The target was the putative auto-transporter adhesin head GIN domain-containing protein of Capnocytophaga sp. oral taxon 338.

Target sequence: MPVDQNFNKLTMSGSGDVDSSKELVLNDLTCHMSGSGDLDLSLRAKSLNISMEGSGDIELKGNVDILKADIVGSGDLEAKKLKANKATLSVSGSGDMDVFVSQELSATISGSGDVTISGNPQKRDTKIRGSGDVKFL

Starting minibinder: GPPPGEEIEVKFADSPDGEPKFEIENAPDNLSESTRENILIVYEAFLESRKKALEKAAKAKKN

Computed backbone of the complex, before any changes:
Amino acid sequence: MPVDQNFNKLTMSGSGDVDSSKELVLNDLTCHMSGSGDLDLSLRAKSLNISMEGSGDIELKGNVDILKADIVGSGDLEAKKLKANKATLSVSGSGDMDVFVSQELSATISGSGDVTISGNPQKRDTKIRGSGDVKFL
Amino acid sequence: GPPPGEEIEVKFADSPDGEPKFEIENAPDNLSESTRENILIVYEAFLESRKKALEKAAKAKKN
């Protein structure tokens, strides 16, 4: 039975930090982040869409089916403790990503940022334009 | 009846005063318990961030 709708969009701008001490349980969440603040979330969701601009850092923990993450600038995404089945990642600039992906990965790097992937996904599609790298552990 | 739901959005932003602002947009009048719980989790994180910012500002004036 379909359950209630949850909030599905989180927007952060400026320099404030958000550190959730409890796990969010939702279906879909889109998070837009700009500026220099840090975001630390624990969550369980079907889909998570991250868009980050600037120099802030994001840390994610929990479980998702599908992760989409776009980083522009110099901020980092630390998501080794977020178990994702499928991920689509895009880095423009010099920021780095550390992500766990168990099944399918698509990653694009434009610039000098690095992407590190754990979870040994069977399906891998990577495109690199510049001096960055994708590393599978 | 209640208005049709759009995407429920939680926003954190700096204000002209330099204090973070917390806003919720497009929330229907009758939220489920799970939605209220998730919003509360994020609101408590906002309150903690604001508290830390005020404490840091007060400490900086002493030095």

All structures and binding outcomes described here were computed rather than measured.

## Mutant 1: Ser32Arg

Modeling suggested that, upon Ser32Arg, the binder retained about the same affinity for the target. In a binder loop, Ser32 had only grazed target Asp4 and Gln5. The longer arginine rested against Gln5, while binder Glu7 lost its packing on target Asn8. The starting design remained the template, the best design so far and the parent of the next mutant.

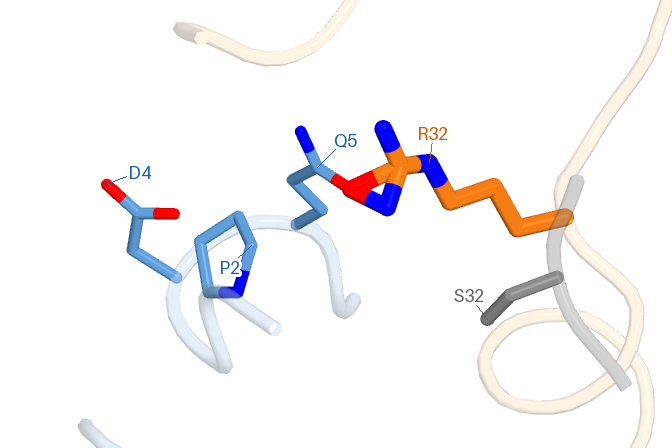
Ser32Arg, with the old side chain in gray, the new one in orange and target Pro2, Asp4 and Gln5 in blue. Only one of the repeated predictions is pictured each time, with dashes for its possible hydrogen bonds; a bond that most other predictions lack is treated as absent in the text.

## Mutant 2: Phe12Met

In a word, the prediction for Phe12Met was better. In the binder's first strand, both residues packed against target Leu10, Met12 and Val18 and made backbone hydrogen bonds with target Thr11 and Ser13. Binder Ser49 gained packing on target Asp17, but the unchanged contacts at position 12 left the improvement largely unexplained. This mutant became the template.

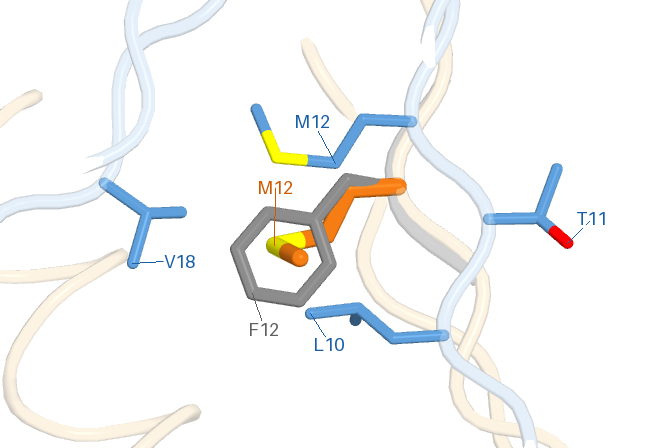
Phe12Met beside target Leu10, Thr11, Met12 and Val18.

## Mutant 3: Ser34Gln

For the Ser34Gln mutant, the predicted strength of binding persisted. Ser34, in the binder's helix, had brushed target Asn6, whereas glutamine reached target Val25. Binder Ile8 gained a backbone hydrogen bond to target Asn8, and binder Ser49 lost its packing on target Asp17. These changes may have offset one another, and the template was kept.

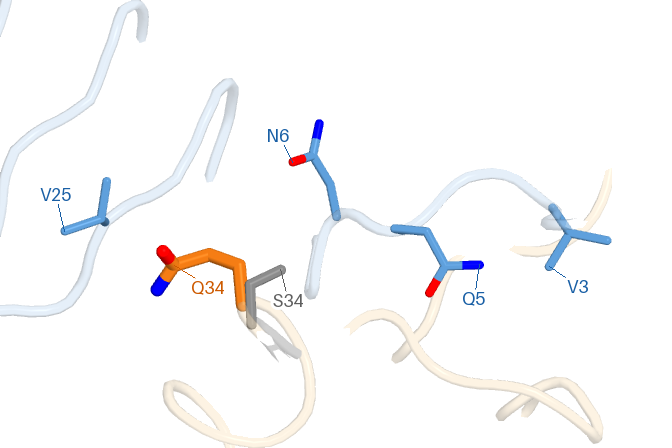
Ser34Gln with target Val3, Gln5, Asn6 and Val25.

## Mutant 4: Glu6Phe, Val10Leu, Asn30Glu

Together, Glu6Phe, Val10Leu and Asn30Glu were predicted to make the binder bind the target better. Binder Glu6 had made no stable contact, but Phe6 lay against target Gln5, Asn6 and Phe7 and paired its backbone with target Asn6, Asn8 and Lys9. Binder loop position 30 had no lasting contact before or after.

The pose shifted, with the binder's first strand sliding two residues along the target. Binder Val10 had packed on target Phe7 and Leu10, while the new leucine took over the hydrophobic patch of target Leu10, Met12 and Val18, previously held by binder position 12. The longer strand pairing may have helped, although no mutation was tested alone. All three entered the template.

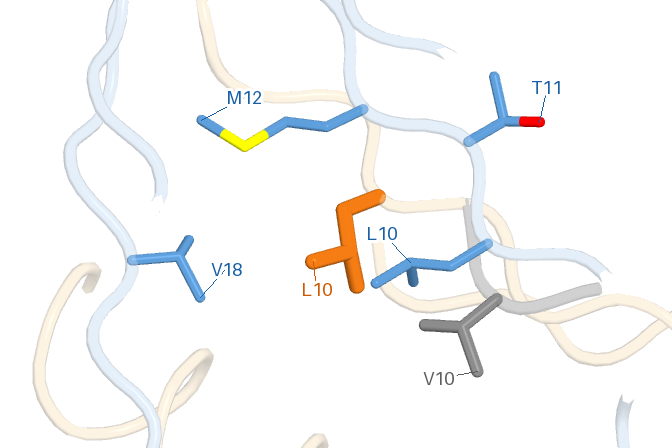
Val10Leu with target Leu10, Thr11, Met12 and Val18, the old binder laid onto the new pose.

## Mutant 5: Phe6Met, Ala45His

Modeling suggested that, upon Phe6Met and Ala45His, the binder lost much of its affinity. Methionine only skimmed target Gln5, giving up the packing and backbone bonds of binder Phe6. In the helix, histidine made firmer contacts than alanine had, packing on target Asp19, Ser20 and Ser21 and bonding to the backbone there, but binder Leu10 came off target Met12 and Val18. The added helix contacts apparently could not make up for a loosened strand, and neither mutation was kept.

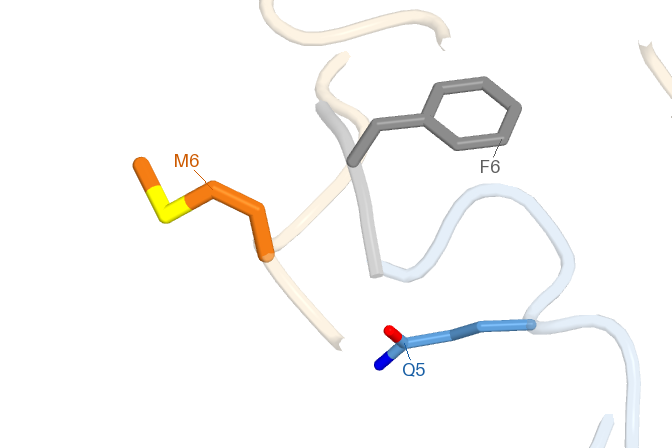
Phe6Met near target Gln5, the old binder laid onto the new pose.

## Mutant 6: Leu10Glu, Asn38Met

In short, the prediction for Leu10Glu with Asn38Met was far worse. No reliable pose emerged, so the new contacts were unknown. In the template, binder Leu10 covered the hydrophobic patch, and binder Asn38 hydrogen-bonded to target Asn6 and the backbone of target Val25. Burying a charge or removing those bonds could each have been costly. The template stood.

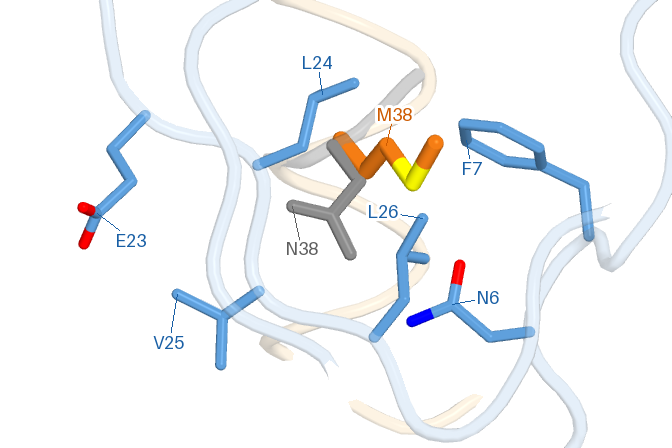
Asn38Met laid onto the template's pose, with target Asn6, Phe7, Leu24 and Val25.

## Mutant 7: Thr35Ala

For the Thr35Ala mutant, the predicted strength of binding grew. In the binder's helix, threonine had hydrogen-bonded to target Asp4 and packed on target Asn6. Alanine kept only the packing, while neighboring binder Ser34 gained a hydrogen bond to that same asparagine. A smaller, helix-favoring residue may have let this turn settle better against the target loop. The mutation was carried forward.

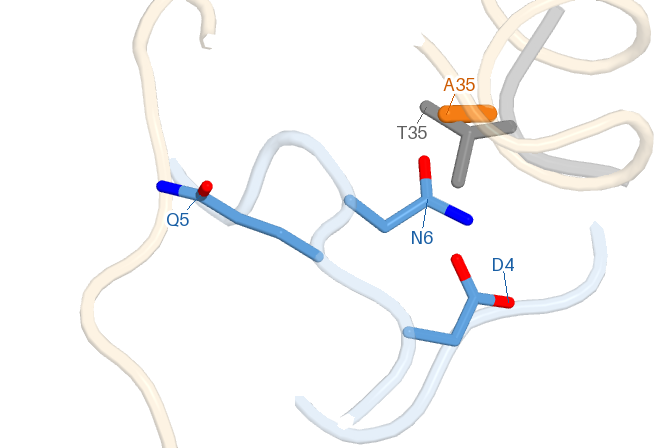
Thr35Ala beside target Asp4, Gln5 and Asn6.

## Mutant 8: Leu10Gln, Ala35Pro

Leu10Gln and Ala35Pro were predicted to make the binder bind far worse. It could not be placed on the target with confidence. Glutamine was probably too polar for the patch that leucine had covered, and proline may have distorted the helix where alanine had met target Asn6. The two effects were not separated, and both mutations were dropped.

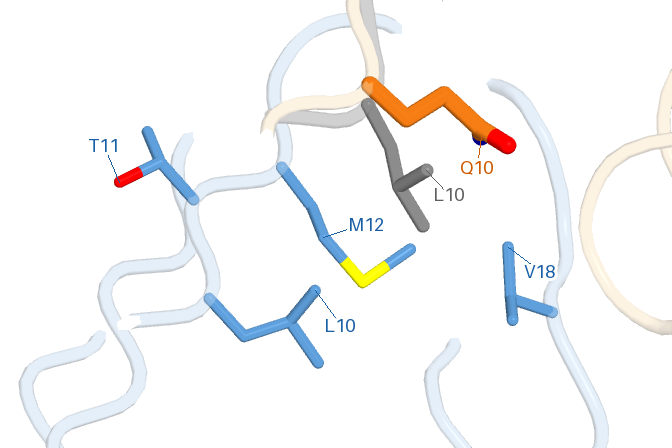
Leu10Gln with target Leu10, Thr11, Met12 and Val18.

## Mutant 9: Asn26Ile, Pro28Thr

Upon Asn26Ile and Pro28Thr, the binder's modeled affinity fell sharply. Binder loop position 26 made no stable target contact with either residue. Binder Pro28 had rested on target Gln5, whereas threonine only grazed target Asn6. So small a contact change hardly explained the loss, though proline's rigidity may have helped shape the loop. The template was unchanged.

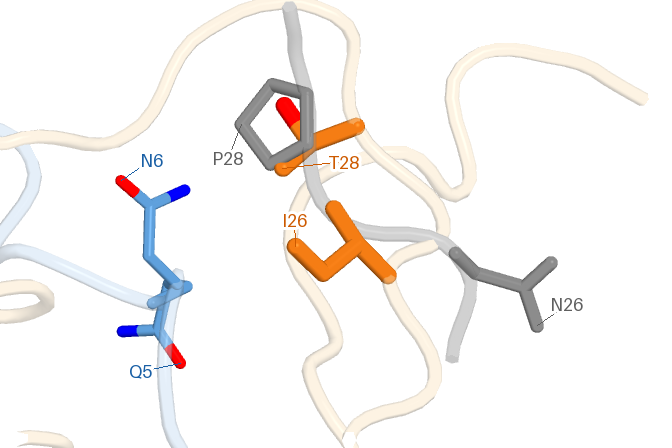
Pro28Thr and Asn26Ile, with target Gln5 and Asn6.

## Mutant 10: Asn38Leu

Put briefly, the computed outcome of Asn38Leu was far worse. Leucine preserved asparagine's packing on target Phe7 and Leu24, but its side chain could not hydrogen-bond to target Asn6 or Val25. The pose shifted, and although binder Ser34 picked up a bond to the backbone of target Val25, the first strand lost bonds to target Lys9 and Thr11. The amide therefore seemed to position the helix in a way that packing alone could not. Asn38 stayed in the template.

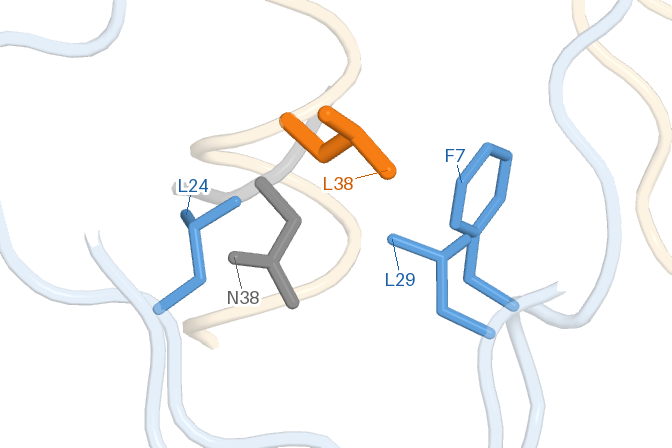
Asn38Leu with target Phe7, Leu24 and Leu29, the old binder laid onto the new pose.

## Mutant 11: Ile8Trp, Glu9Gln, Asn38Ser

For the mutant carrying Ile8Trp, Glu9Gln and Asn38Ser, the predicted strength of binding shrank greatly. Binder Ile8 had packed on target Phe7 and Leu10, but tryptophan sat on target Asn6 and Phe7, which binder Phe6 vacated. Binder Gln9 packed on target Lys9 and bonded to target Thr11 as the strand slipped toward its original alignment, perhaps to accommodate the bulky ring. Binder Ser38 still bonded to target Asn6 but missed target Leu24 and Val25. No single cause was isolated, and none of the three was kept.

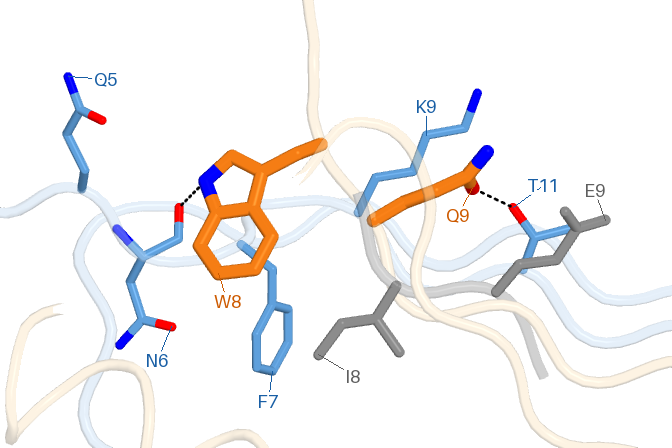
Ile8Trp and Glu9Gln with target Asn6, Phe7, Lys9 and Thr11, the old binder laid onto the new pose.

## Mutant 12: Lys11Arg

Lys11Arg was predicted to make little difference to binding. Both positively charged residues only brushed target Ser13, suggesting that this strand position contributed little. Elsewhere, binder Ile41 gained packing on target Ser20 and binder Glu9 lost it on target Thr11. The template kept lysine.

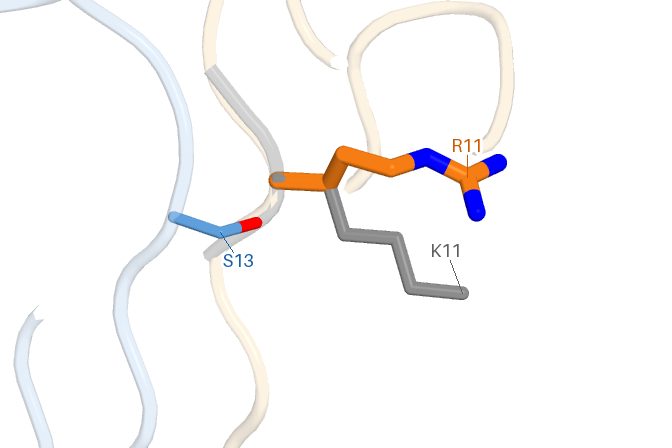
Lys11Arg next to target Ser13.

## Mutant 13: Glu7Ala, Ile8Val, Leu10Gly

Modeling suggested that, upon Glu7Ala, Ile8Val and Leu10Gly, the binder lost a great deal of affinity. Alanine gave up glutamate's hydrogen bond to target Thr11, while valine preserved isoleucine's contacts. Glycine lost all of leucine's packing and its backbone bond with target Ser13. Uncovering the hydrophobic patch was a plausible cause, though it was not tested separately. The template stood.

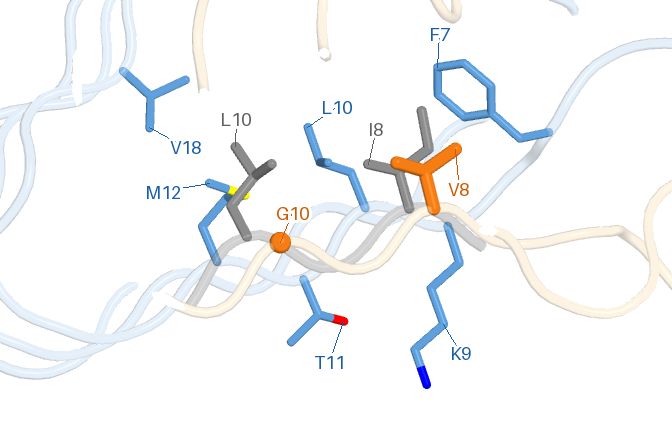
Ile8Val and Leu10Gly with target Phe7, Leu10, Met12 and Val18.

## Mutant 14: Ile8Val, Met12Phe, Asp14Lys

In a word, the prediction for Ile8Val, Met12Phe and Asp14Lys was neutral. Valine again matched isoleucine's contacts, and phenylalanine, like methionine, lay on target Met12, Gly14, Gly16 and Val18. In the following binder loop, lysine lost aspartate's contact with target Gly14. The hydrophobic swaps appeared tolerable, although opposing effects could have canceled. None was carried forward.

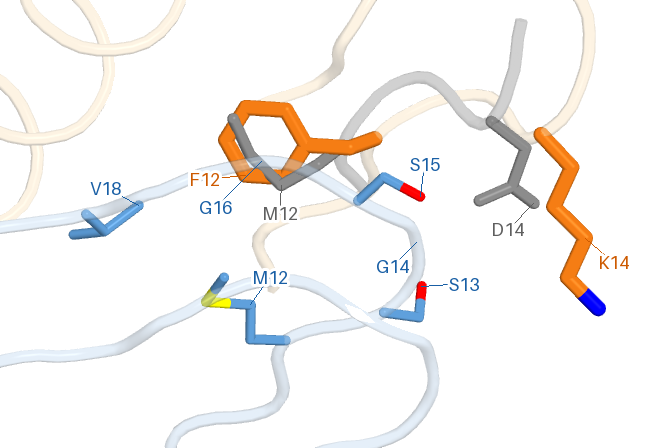
Met12Phe and Asp14Lys with target Met12, Gly14, Gly16 and Val18.

## Mutant 15: Ile8Leu

For the Ile8Leu mutant, the computed strength of binding held roughly steady. Leucine kept the packing on target Phe7 and the backbone bonds with target Lys9 and Thr11, though binder positions 8 and 10 both stopped packing on target Leu10. Position 8 seemed to accept aliphatic side chains of similar size. The template retained isoleucine.

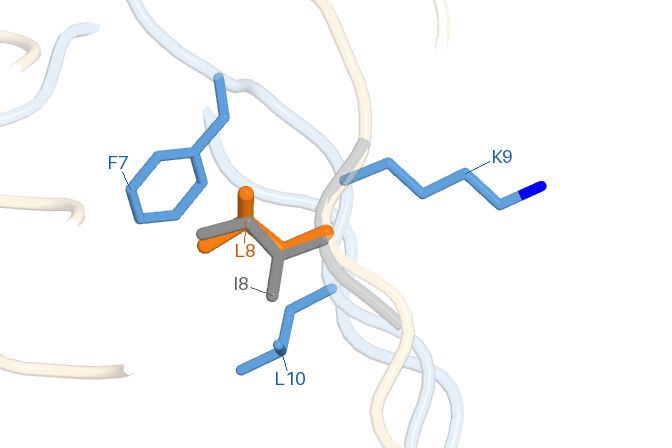
Ile8Leu beside target Phe7, Lys9 and Leu10.

## Mutant 16: Leu10Glu

Leu10Glu alone was predicted to make the binder bind far worse. Glutamate kept the backbone bonds with target Thr11 and Ser13 but none of the packing on target Leu10, Met12 and Val18. Binder Phe6 and Glu7 also lost bonds to target Lys9 and Thr11, respectively. Consistent with the glutamine and glycine mutants, this suggested that the patch needed a hydrophobic side chain as well as backbone pairing. Leucine stayed.

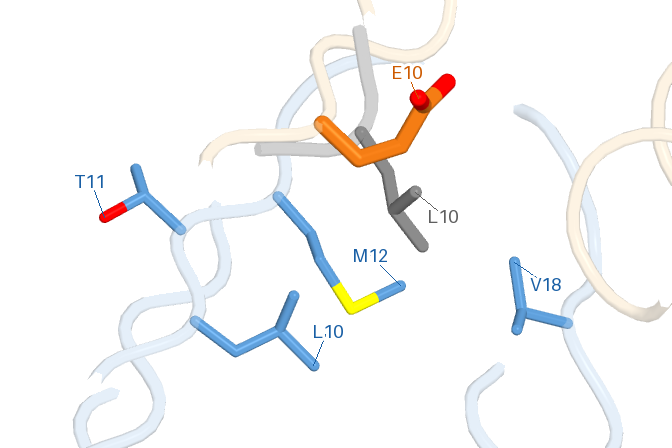
Leu10Glu with target Leu10, Thr11, Met12 and Val18.

## Mutant 17: Met12Phe, Ser49Ala

Modeling suggested that, upon Met12Phe and Ser49Ala, the binder gained affinity. Phenylalanine reproduced methionine's contacts. In the helix, serine's hydrogen bond to the backbone of target Asp17 gave way to alanine packing on target Val18, perhaps extending the hydrophobic cover. Met12Phe had also appeared in neutral mutant 14, but with other partners, so neither mutation could be credited alone. Both entered the template.

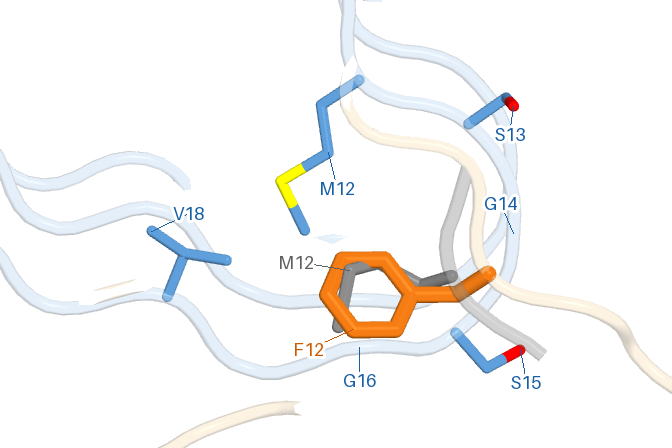
Met12Phe with target Met12, Gly14, Gly16 and Val18.

## Mutant 18: Gly5Phe, Phe12Leu, Ser32Gln

Summed up, the prediction for Gly5Phe, Phe12Leu and Ser32Gln was far worse. Binder Phe5 packed on target Asn8, which glycine had only brushed, but nearby binder Pro4, Phe6 and Glu7 lost hydrogen bonds to the target. Leucine lacked the contacts of binder Phe12 with target Gly14 and Val18, and glutamine barely reached target Asp4, where serine had packed. Both ends of the strand may have loosened, and all three mutations were discarded.

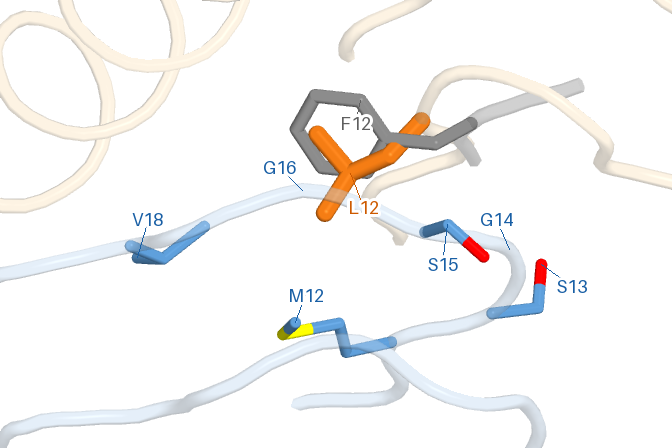
Phe12Leu with target Met12, Gly14, Gly16 and Val18.

## What the predictions favored

The best design was mutant 17, predicted to bind far better than the start, with a confidently modeled interface. It carried Glu6Phe, Val10Leu, Asn30Glu, Thr35Ala and Ser49Ala, position 12 having returned to phenylalanine.

Final sequence: GPPPGFEIELKFADSPDGEPKFEIENAPDELSESARENILIVYEAFLEARKKALEKAAKAKKN

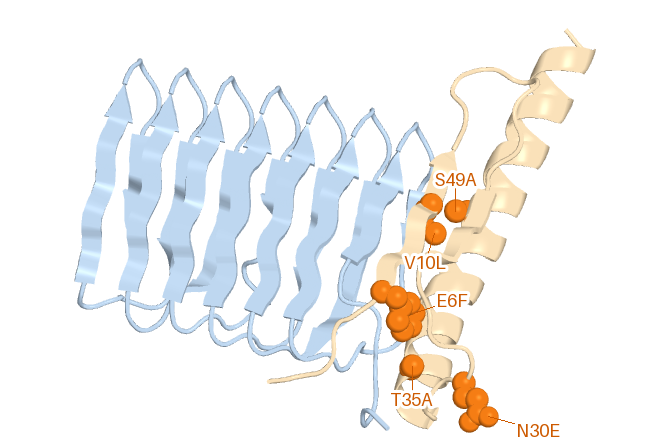
The final complex, with the target in pale blue, the binder in pale orange and side chains that differ from the start as orange spheres.

The predictions favored a binder strand paired with the target backbone from Asn6 to Ser13, with hydrophobic side chains at alternate positions. On the binder, this meant phenylalanine at 6, a medium aliphatic residue at 8, leucine at 10 and phenylalanine or methionine at 12, together covering target Phe7, Leu10, Met12 and Val18. In the binder's helix, they favored Asn38 bridging target Asn6 and Val25, alanine at 35 and possibly at 49. Binder Ile39, Ile41 and Val42, never varied, packed around target Phe7 and Leu24.

The clearest things to avoid in the binder were glutamate at 10 and loss of the amide at 38. Glutamine or glycine at 10, methionine at 6, tryptophan at 8, proline at 35 and loss of Pro28 were also disfavored, but were only seen alongside other mutations.